The target is an antibiotic biosynthesis monooxygenase from Alphaproteobacteria, or possibly one domain of it.

Target sequence: MIIVTGTARFGEGEIERLRTALAENVAATWAEAGCSHYAYAVDISDPNLLHVTEWWEDQAAMKAHMETPHMAKLMATLGEARIEGLSIKAYDAEFRGNVLGSD

Starting nanobody, numbered sequentially like the target: EVQLVESGGGLVQAGGSLRLSCVASGITESFEFAAWYRQPPGNERDWVATIFGPYTIYADSVKGRFTVSRDNAKNTLYLQMNSLEPEDTATYYCWDWEPDIWGQGTLVTVSS

Co-folded model of the target and the binder:
């Protein structure tokens, strides 16, 4: 399994302006084969910092995701956005069990 | 064996231009998802620009001044830097998603 996690820092008010486009991308991504999690979350302490979390079955699923129409639409939208920084990383991961709570 | 080698750095006066190159070797497909980063002296490595298929996105601080491009025939990623400012002084690194490698960096110094 591959876990993708990181942050995107936007200019003031950009996350709110982009909310619908971001939400549409999340919804479309959940329908993809090999996606088991896909979420954007605003940092609790910084309204301009967006956290990204993604779970992919394998590299092939991630490559297919990058080729979808909804990713093309998102990338075009981000090309016109005020983005101050990106820091997003991918990790090979193995499930170790539930630490707290249950599925 | 896969390597990325940056070049084109140097000393330039404010307002000037430089073109950085990042040449990939040992790869059959390169720079479909790639980026430029920079590390100012004494600071962390900052994201500069990303190329993702036909799309490019830029850090707000460089948008309109920097252009990333790719020449697949030469396995080369470029960063055209115009209207350089002293704040652009950094070591510039290229990165390629697959196979997740970094270059060694090229130093750009912008004097006032």
């Amino acid at each position: 399994m591959i876990i993708v996690t990181g942050t995107a820092r936007f200019g003031e008010g950009e996350i709110e302006r982009l909310r619908t486009a971001l939400a549409e991308n999340v919804a479309a991504t959940w329908a993809e084969a090999g996606c088991s999690h896909y979420a954007y979350a605003v940092d609790i302490s910084d309204p301009n910092l967006l956290h990204v979390t993604e779970w992919w079955e394998d590299q092939a699923a991630m490559k297919a995701h990058m080729e979808t129409p909804h990713m093309a639409k998102l990338m075009a939208t981000l090309g016109e956005a005020r983005i101050e920084g990106l820091s997003i990383k991918a990790y090979d991961a193995e499930f170790r069990g539930n630490v707290l709570g249950s599925d | 064996e896969v390597q990325l080698v940056e070049s084109g750095g140097g000393l330039v006066q404010a307002g000037g231009s430089l073109r950085l190159s990042c040449v990939a070797s040992g790869i059959t497909e390169s720079f479909e998802f790639a980026a430029w980063y920079r590390q100012p002296p004494g600071n962390e490595r900052d994201w500069v620009a990303t190329i993702f298929g036909p799309y490019t996105i830029y850090a707000d601080s460089v948008k309109g001044r920097f252009t990333v491009s790719r020449d697949n025939a030469k396995n080369t990623l470029y960063l055209q830097m115009n209207s350089l400012e002293p704040e652009d002084t950094a070591t510039y690194y290229c990165w390629d998603w697959e196979p997740d490698i970094w270059g060694q960096g090229t130093l750009v110094t912008v004097s006032s």

All structures here are computed rather than measured, so every effect on binding should be read as a prediction drawn from them.

The F52H change, in the binder's CDR2, is predicted to help binding greatly in the first trial. The original phenylalanine rests against the target's M66, M71 and M75. Histidine keeps the contact with M66, gives up the other methionines and forms a hydrogen bond to the M66 backbone, while the binder's W97 gains a contact with the target's K63. The benefit probably comes from a ring that can still lie against a methionine but also carries nitrogens able to engage the main chain, which phenylalanine cannot do. The H52 design becomes the parent sequence.

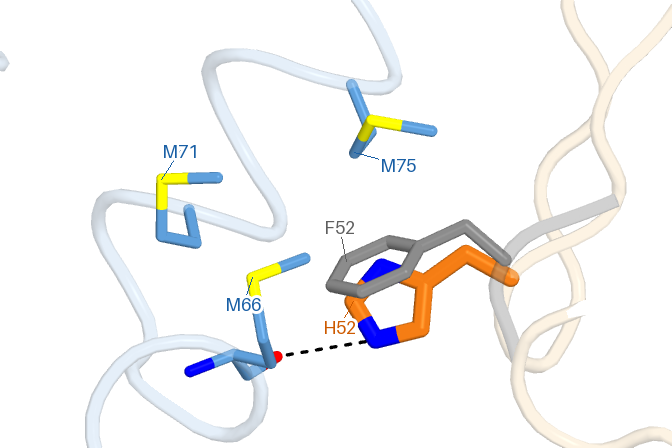
F52H beside the target's M66, M71 and M75, with the old side chain in gray, the new one in orange and target residues in blue. Here and below, any dashes link polar atoms that lie close in one sampled model; a bond that most other predictions lack is treated as absent in the text.

The second trial sets E98Y, in CDR3, against the target: the prediction is unfavorable. The binder's glutamate forms a salt bridge with K63, on a helix of the target, whereas tyrosine lies against the target's Q59 instead. A bulky, neutral ring seems a poor exchange for an acid at this polar patch, although the trial cannot separate the added bulk from the lost charge. E98 stays.

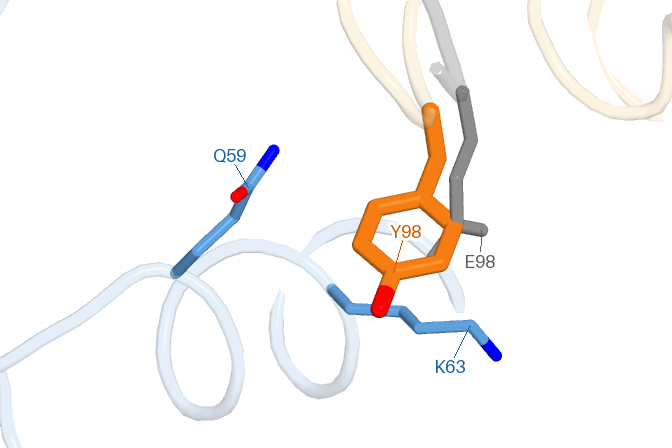
E98Y with the target's Q59 and K63.

With P99N, the next position along CDR3, binding to the target drops, per the model. Neither the proline nor the asparagine holds a lasting contact with the target, so the contacts do not explain the loss. Proline restricts the backbone and may help to shape the loop that presents the binder's W97 and E98. It is retained.

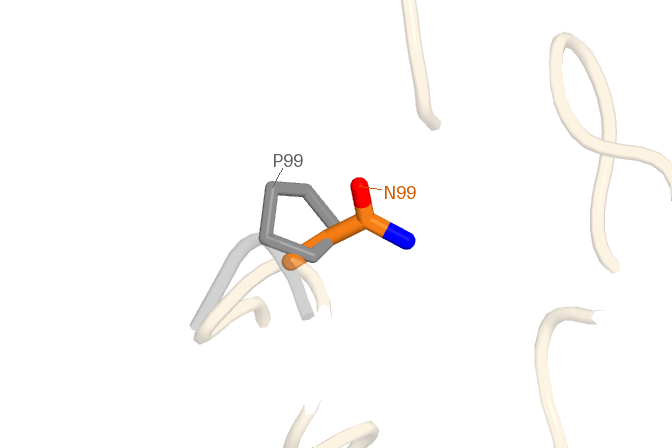
P99N, with no target residue near enough to be drawn.

W97D makes predicted binding much weaker. In the parent sequence, this CDR3 tryptophan lies against the target's M62 and K63, and the aspartate that replaces it finds no stable partner. Elsewhere the binder's I57 picks up the target's G79, and its D60 the target's E84, but these contacts evidently do not compensate. The likely cost is that a broad nonpolar surface is removed and, in this design, nothing takes its place. The mutation is set aside.

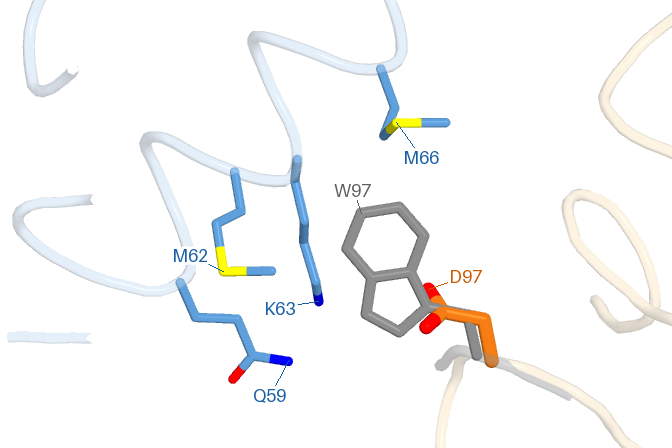
W97D with the target's Q59, M62, K63 and M66.

The Y58G/E98Y change is expected to hurt binding severely. Position 58, in the binder's CDR2, only grazes the target's I83 as either tyrosine or glycine. At position 98 the salt bridge to the target's K63 is lost, and this time the tyrosine settles against nothing on the target. The loss exceeds that of E98Y alone, which suggests that the glycine adds a cost of its own, perhaps by loosening the nanobody's structure around CDR2. Neither mutation is kept.

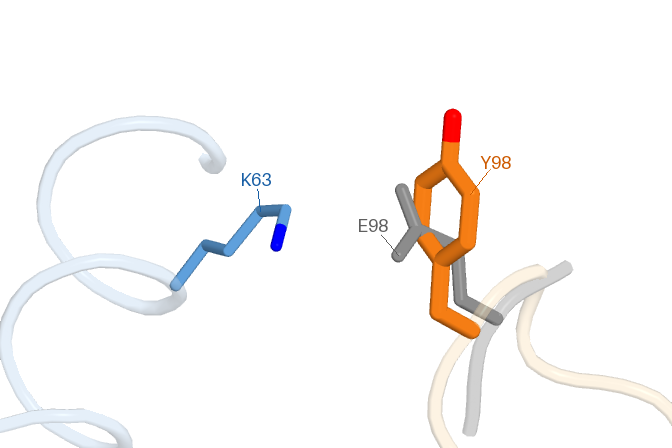
The E98Y mutation of the Y58G/E98Y pair, with the target's K63.

For I57T, also in CDR2, the prediction is strongly unfavorable. The binder's isoleucine sits against M75 and L78, hydrophobic residues on a helix of the target. The threonine variant cannot be placed on the target with any certainty, so no new contacts can be described. Threonine is branched like isoleucine but is shorter and carries a hydroxyl, and a polar group plausibly fits badly against such a nonpolar surface. The parent sequence keeps I57.

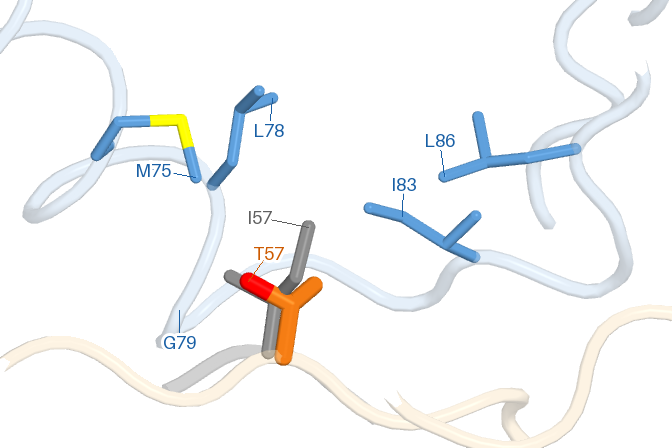
I57T with the target's M75, L78, G79, I83 and L86.

When Y55M is tried, modeled binding falls. The CDR2 tyrosine covers A72, M75 and A76 on the same target helix. Methionine holds on to M75 and A76 but loses A72, while the binder's I57 gains the target's G79. In this setting a flexible, nonpolar chain appears to be an imperfect substitute for the flat ring, and it is not carried forward.

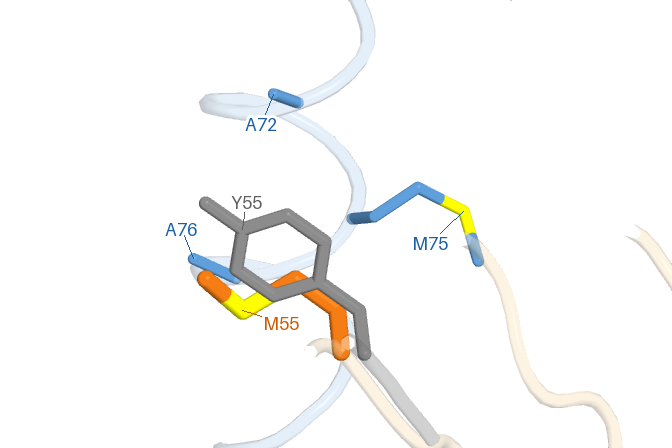
Y55M with the target's A72, M75 and A76.

I57V makes predicted binding weaker. Valine, one carbon shorter than isoleucine, still meets the target's L78 but no longer reaches M75. The penalty is milder than that of threonine, which has much the same size and shape. Together the two trials suggest that the binder's position 57 needs both nonpolar character and the reach of isoleucine, which remains in place.

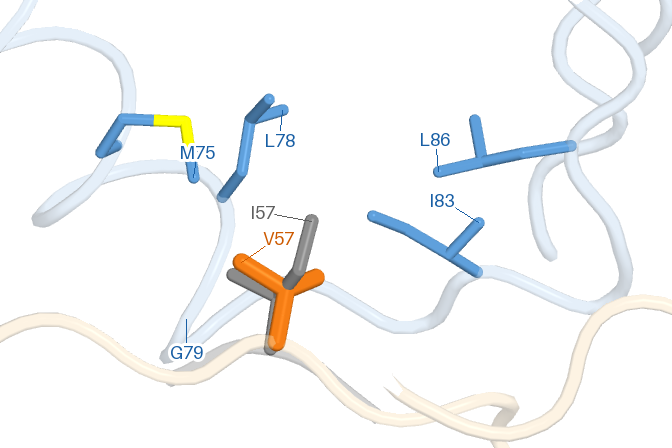
I57V with the target's M75, L78, G79, I83 and L86.

The Y55L/I57V change is predicted to hurt binding greatly. Leucine touches the same target residues as the tyrosine did, A72, M75 and A76, while valine again keeps L78 and loses M75. The binder's D60 also parts from the target's R82. Since the pair fares worse than I57V alone, leucine probably adds to the damage, at least alongside valine, and touching the same residues need not mean fitting them equally well. The parent sequence is unchanged.

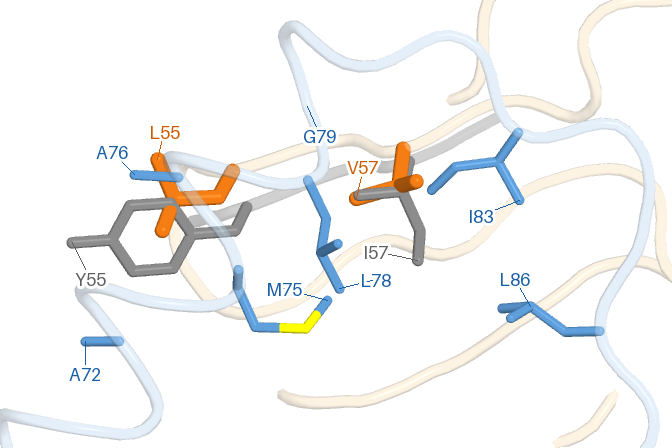
Y55L/I57V with the target's A72, M75, A76, L78, G79, I83 and L86.

Y55S/W97D against the target: the prediction is favorable. Serine retains only the target's M75 from the patch that tyrosine covered. Aspartate gives up the tryptophan's nonpolar contacts and engages the target's K63 through both a salt bridge and a backbone hydrogen bond. The binder's E98 loses its own bridge to that lysine and comes close to the like-charged E67 of the target, and the binder's D60 loses the target's R82.

The result is notable because W97D alone is strongly unfavorable and leaves the aspartate without a partner. One reading is that a smaller residue at 55 lets the nanobody settle slightly differently, bringing D97 within reach of the lysine. Y55S is never tried alone, so the gain belongs to the pair, and both mutations enter the parent sequence.

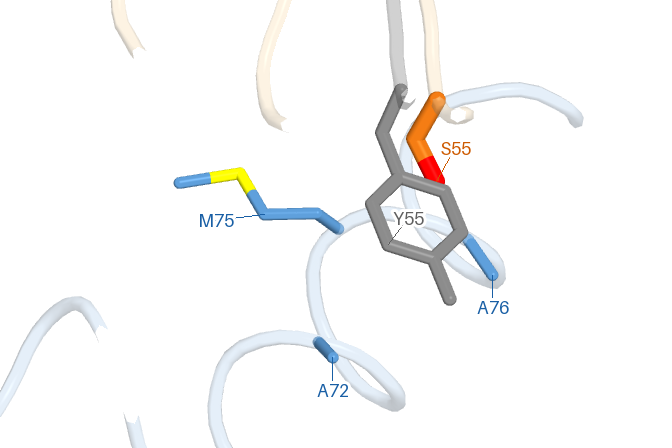
The Y55S mutation of the Y55S/W97D pair, with the target's A72, M75 and A76.

With F33L/E98W, binding to the target declines, per the model. In CDR1, leucine preserves the phenylalanine's contact with the target's M66. In CDR3, tryptophan removes the close approach of like charges at the target's E67 and lies against its Q59 and K63. However, the binder's D97 loses both its salt bridge and its hydrogen bond to that lysine, which pairs with the binder's E29 instead. A large ring at 98 may crowd the aspartate out, consistent with the poor showing of tyrosine there, but the two mutations cannot be separated. Both are dropped.

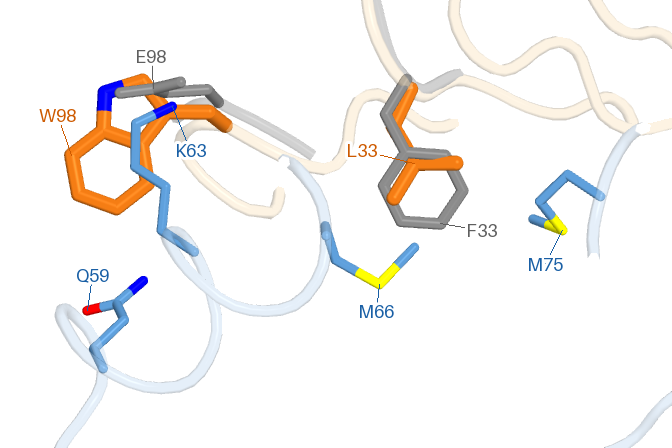
F33L/E98W with the target's Q59, K63, M66 and M75.

A59L makes predicted binding stronger. The alanine, at the end of CDR2, hardly reaches the target's I83 and E84, whereas leucine rests against E84 on a strand of the target. Although glutamate ends in a charge, its stem is nonpolar and can support a hydrophobic neighbor. Other contacts shift as well: the binder's D60 regains the target's R82, and its E98 leaves the target's E67 and restores the salt bridge with K63, while the binder's W47 loses the target's G85. Leucine probably fills a gap and improves the seating of the whole interface. It joins the parent sequence.

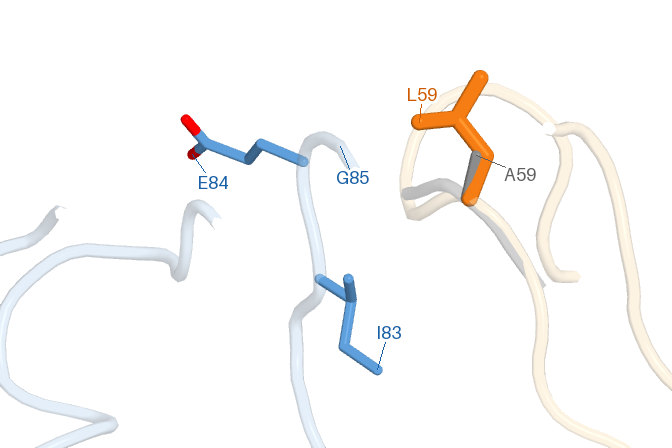
A59L with the target's I83, E84 and G85.

The E98P change is about neutral for predicted binding. Proline makes only a glancing contact with the target's K63, so the glutamate's salt bridge disappears, and the binder's D97 loses its salt bridge and hydrogen bond to the lysine too. The contacts do not explain why this costs so little, though a stiffer loop might offset the losses. The result cautions against treating these salt bridges as indispensable, and suggests that the trouble with aromatic residues at 98 lies at least partly in their bulk. With no clear gain, E98 is retained.

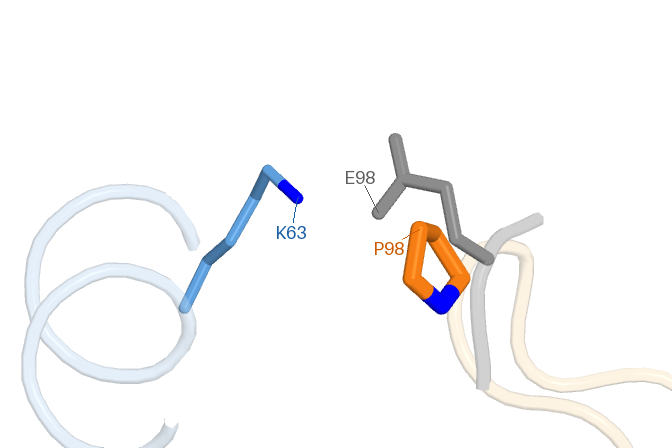
E98P with the target's K63.

For L59F, the prediction is unfavorable. Phenylalanine keeps the contact with the target's E84 and extends to G85, and the binder's I57 gains the target's I83. At the same time the binder's D60 ends up near E84, placing one acid beside another. The rigid ring may be too large for the site, shifting the interface toward a repulsion that outweighs the added contact. Leucine stays.

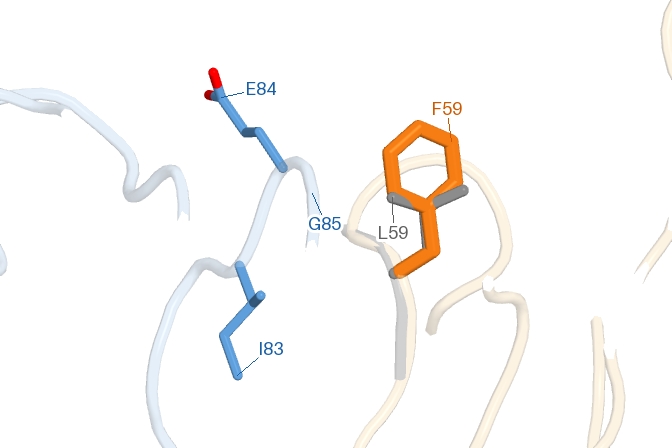
L59F with the target's I83, E84 and G85.

When L59I is tried, modeled binding holds roughly steady. Isoleucine lies against the target's E84 just as leucine does, and no other contact changes. The site seems to respond to a nonpolar side chain of this size more than to where it branches. The parent sequence keeps L59.

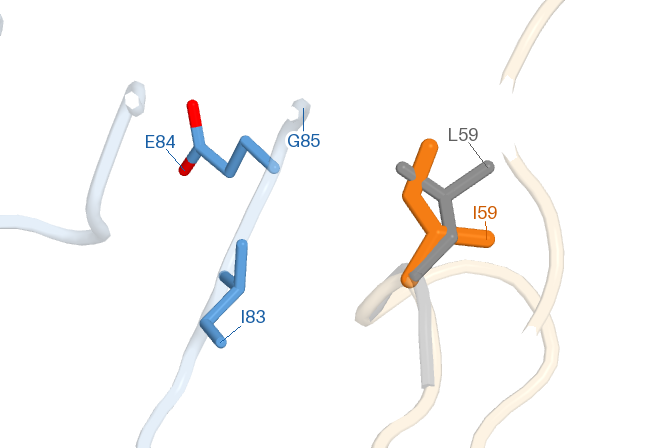
L59I with the target's I83, E84 and G85.

Y58F makes predicted binding little different. Either ring merely brushes the target's I83, and the contact that the binder's I57 gains with that residue brings no clear benefit. The tyrosine hydroxyl therefore appears dispensable. Read with the earlier glycine variant, this hints that the ring serves the nanobody's own structure more than the interface. Y58 is left as it is.

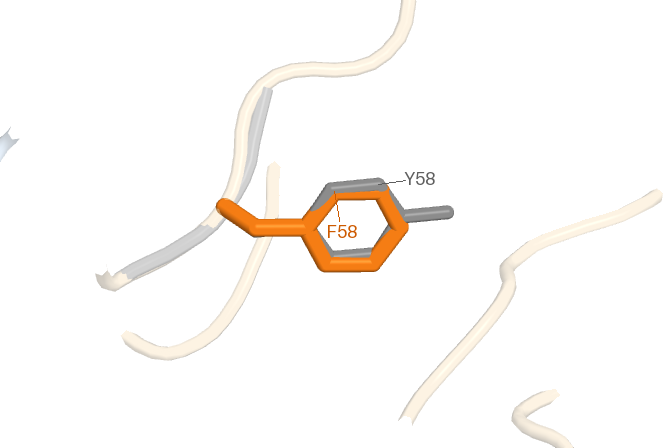
Y58F, with no target residue close enough to appear.

The L59T change is expected to hurt binding. Threonine exchanges leucine's nonpolar contact with the target's E84 for a hydrogen bond to that residue's backbone, and the binder's W47 regains the target's G85. A new hydrogen bond is not automatically a gain, since both partners must give up water to form it. Here it apparently fails to repay the lost hydrophobic surface, and the mutation is not adopted.

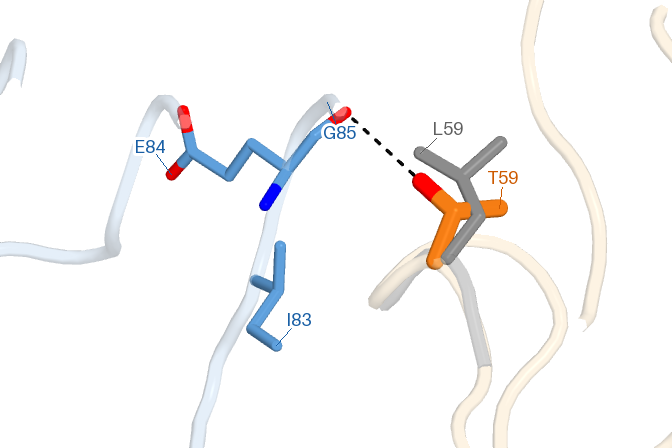
L59T with the target's I83, E84 and G85.

S55N against the target: essentially no effect is predicted. In the current parent sequence, the binder's serine touches the target's M75 and also forms a hydrogen bond to the backbone of A76. Asparagine bonds to the backbone of A72 instead and rests against M75 and A76. Either small polar residue can evidently find a main-chain partner on this helix, which may be why they perform alike. Serine is kept.

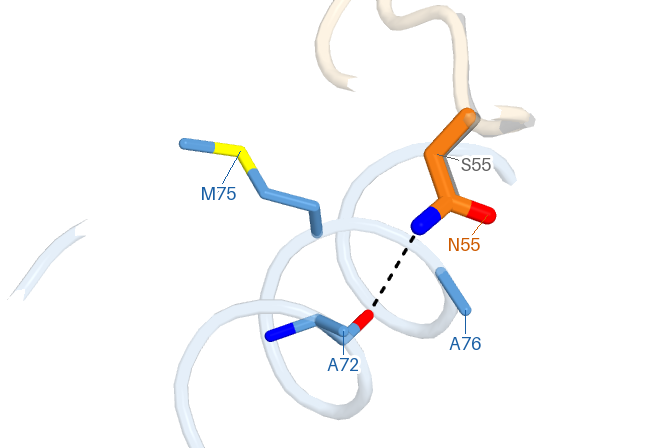
S55N with the target's A72, M75 and A76.

With S55P, binding to the target drops, per the model. Proline still touches the target's M75 but cannot donate a hydrogen bond to A76. The binder's H52 loses the contact it has with M75 in this parent, and its D97 loses the backbone hydrogen bond to the target's K63, while its W47 gains the target's G85. The missing donor and a constrained CDR2 backbone could both contribute. S55 remains.

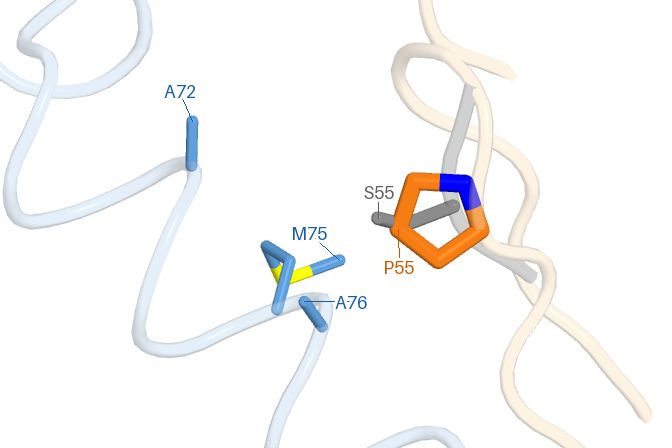
S55P with the target's A72, M75 and A76.

The best design overall carries F52H/Y55S/A59L/W97D. It is predicted to bind far better than the starting nanobody, and its interface is modeled with confidence.

Final sequence: EVQLVESGGGLVQAGGSLRLSCVASGITESFEFAAWYRQPPGNERDWVATIHGPSTIYLDSVKGRFTVSRDNAKNTLYLQMNSLEPEDTATYYCWDDEPDIWGQGTLVTVSS

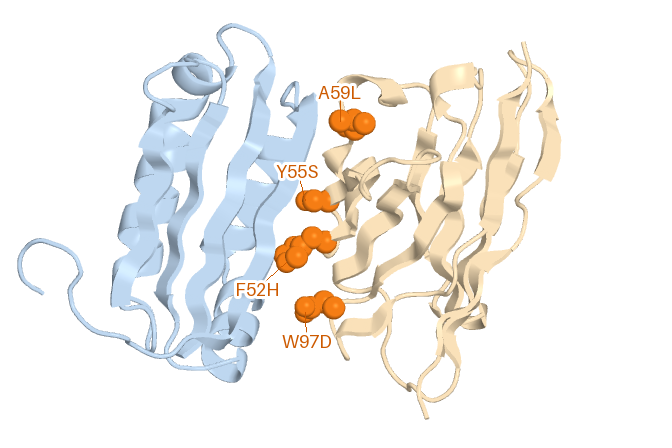
The whole final complex, with the target in pale blue, the binder in pale orange and the side chains that differ from the start as orange spheres.

Against this target, the predictions favor a binder that combines nonpolar contact along the helices with well-placed hydrogen bonds to the backbone. In CDR2 they favor histidine at 52, bonding to the target's M66 backbone and lying against M75, and isoleucine at 57, against the target's L78 and G79. Position 59 does best with a medium-sized aliphatic residue, leucine or isoleucine, over the target's E84. A small polar residue at 55, serine or asparagine, is favored in the company of aspartate at 97. That aspartate and the binder's E98 pair with the target's K63, although proline at 98 does about as well without those bridges.

The rest of the modeled interface comes from residues present from the start. The binder's F33 meets the target's M66, and in the framework W47 meets the target's I83 and L86, D60 lies against R82 and bonds backbone to backbone with I83, and the binder's own K63 bonds to the backbone of the target's G79 and A81. None of these is varied alone, so their individual worth is untested.

The predictions argue against shortening position 57 or making it polar, against large aromatic residues at 98, and against alanine, threonine or phenylalanine at 59. They also disfavor proline at 55, methionine there alongside W97, asparagine in place of P99 and probably glycine at 58. Finally, they favor choosing positions 55 and 97 together, since the aspartate that is costly with tyrosine at 55 forms part of an improvement with serine there.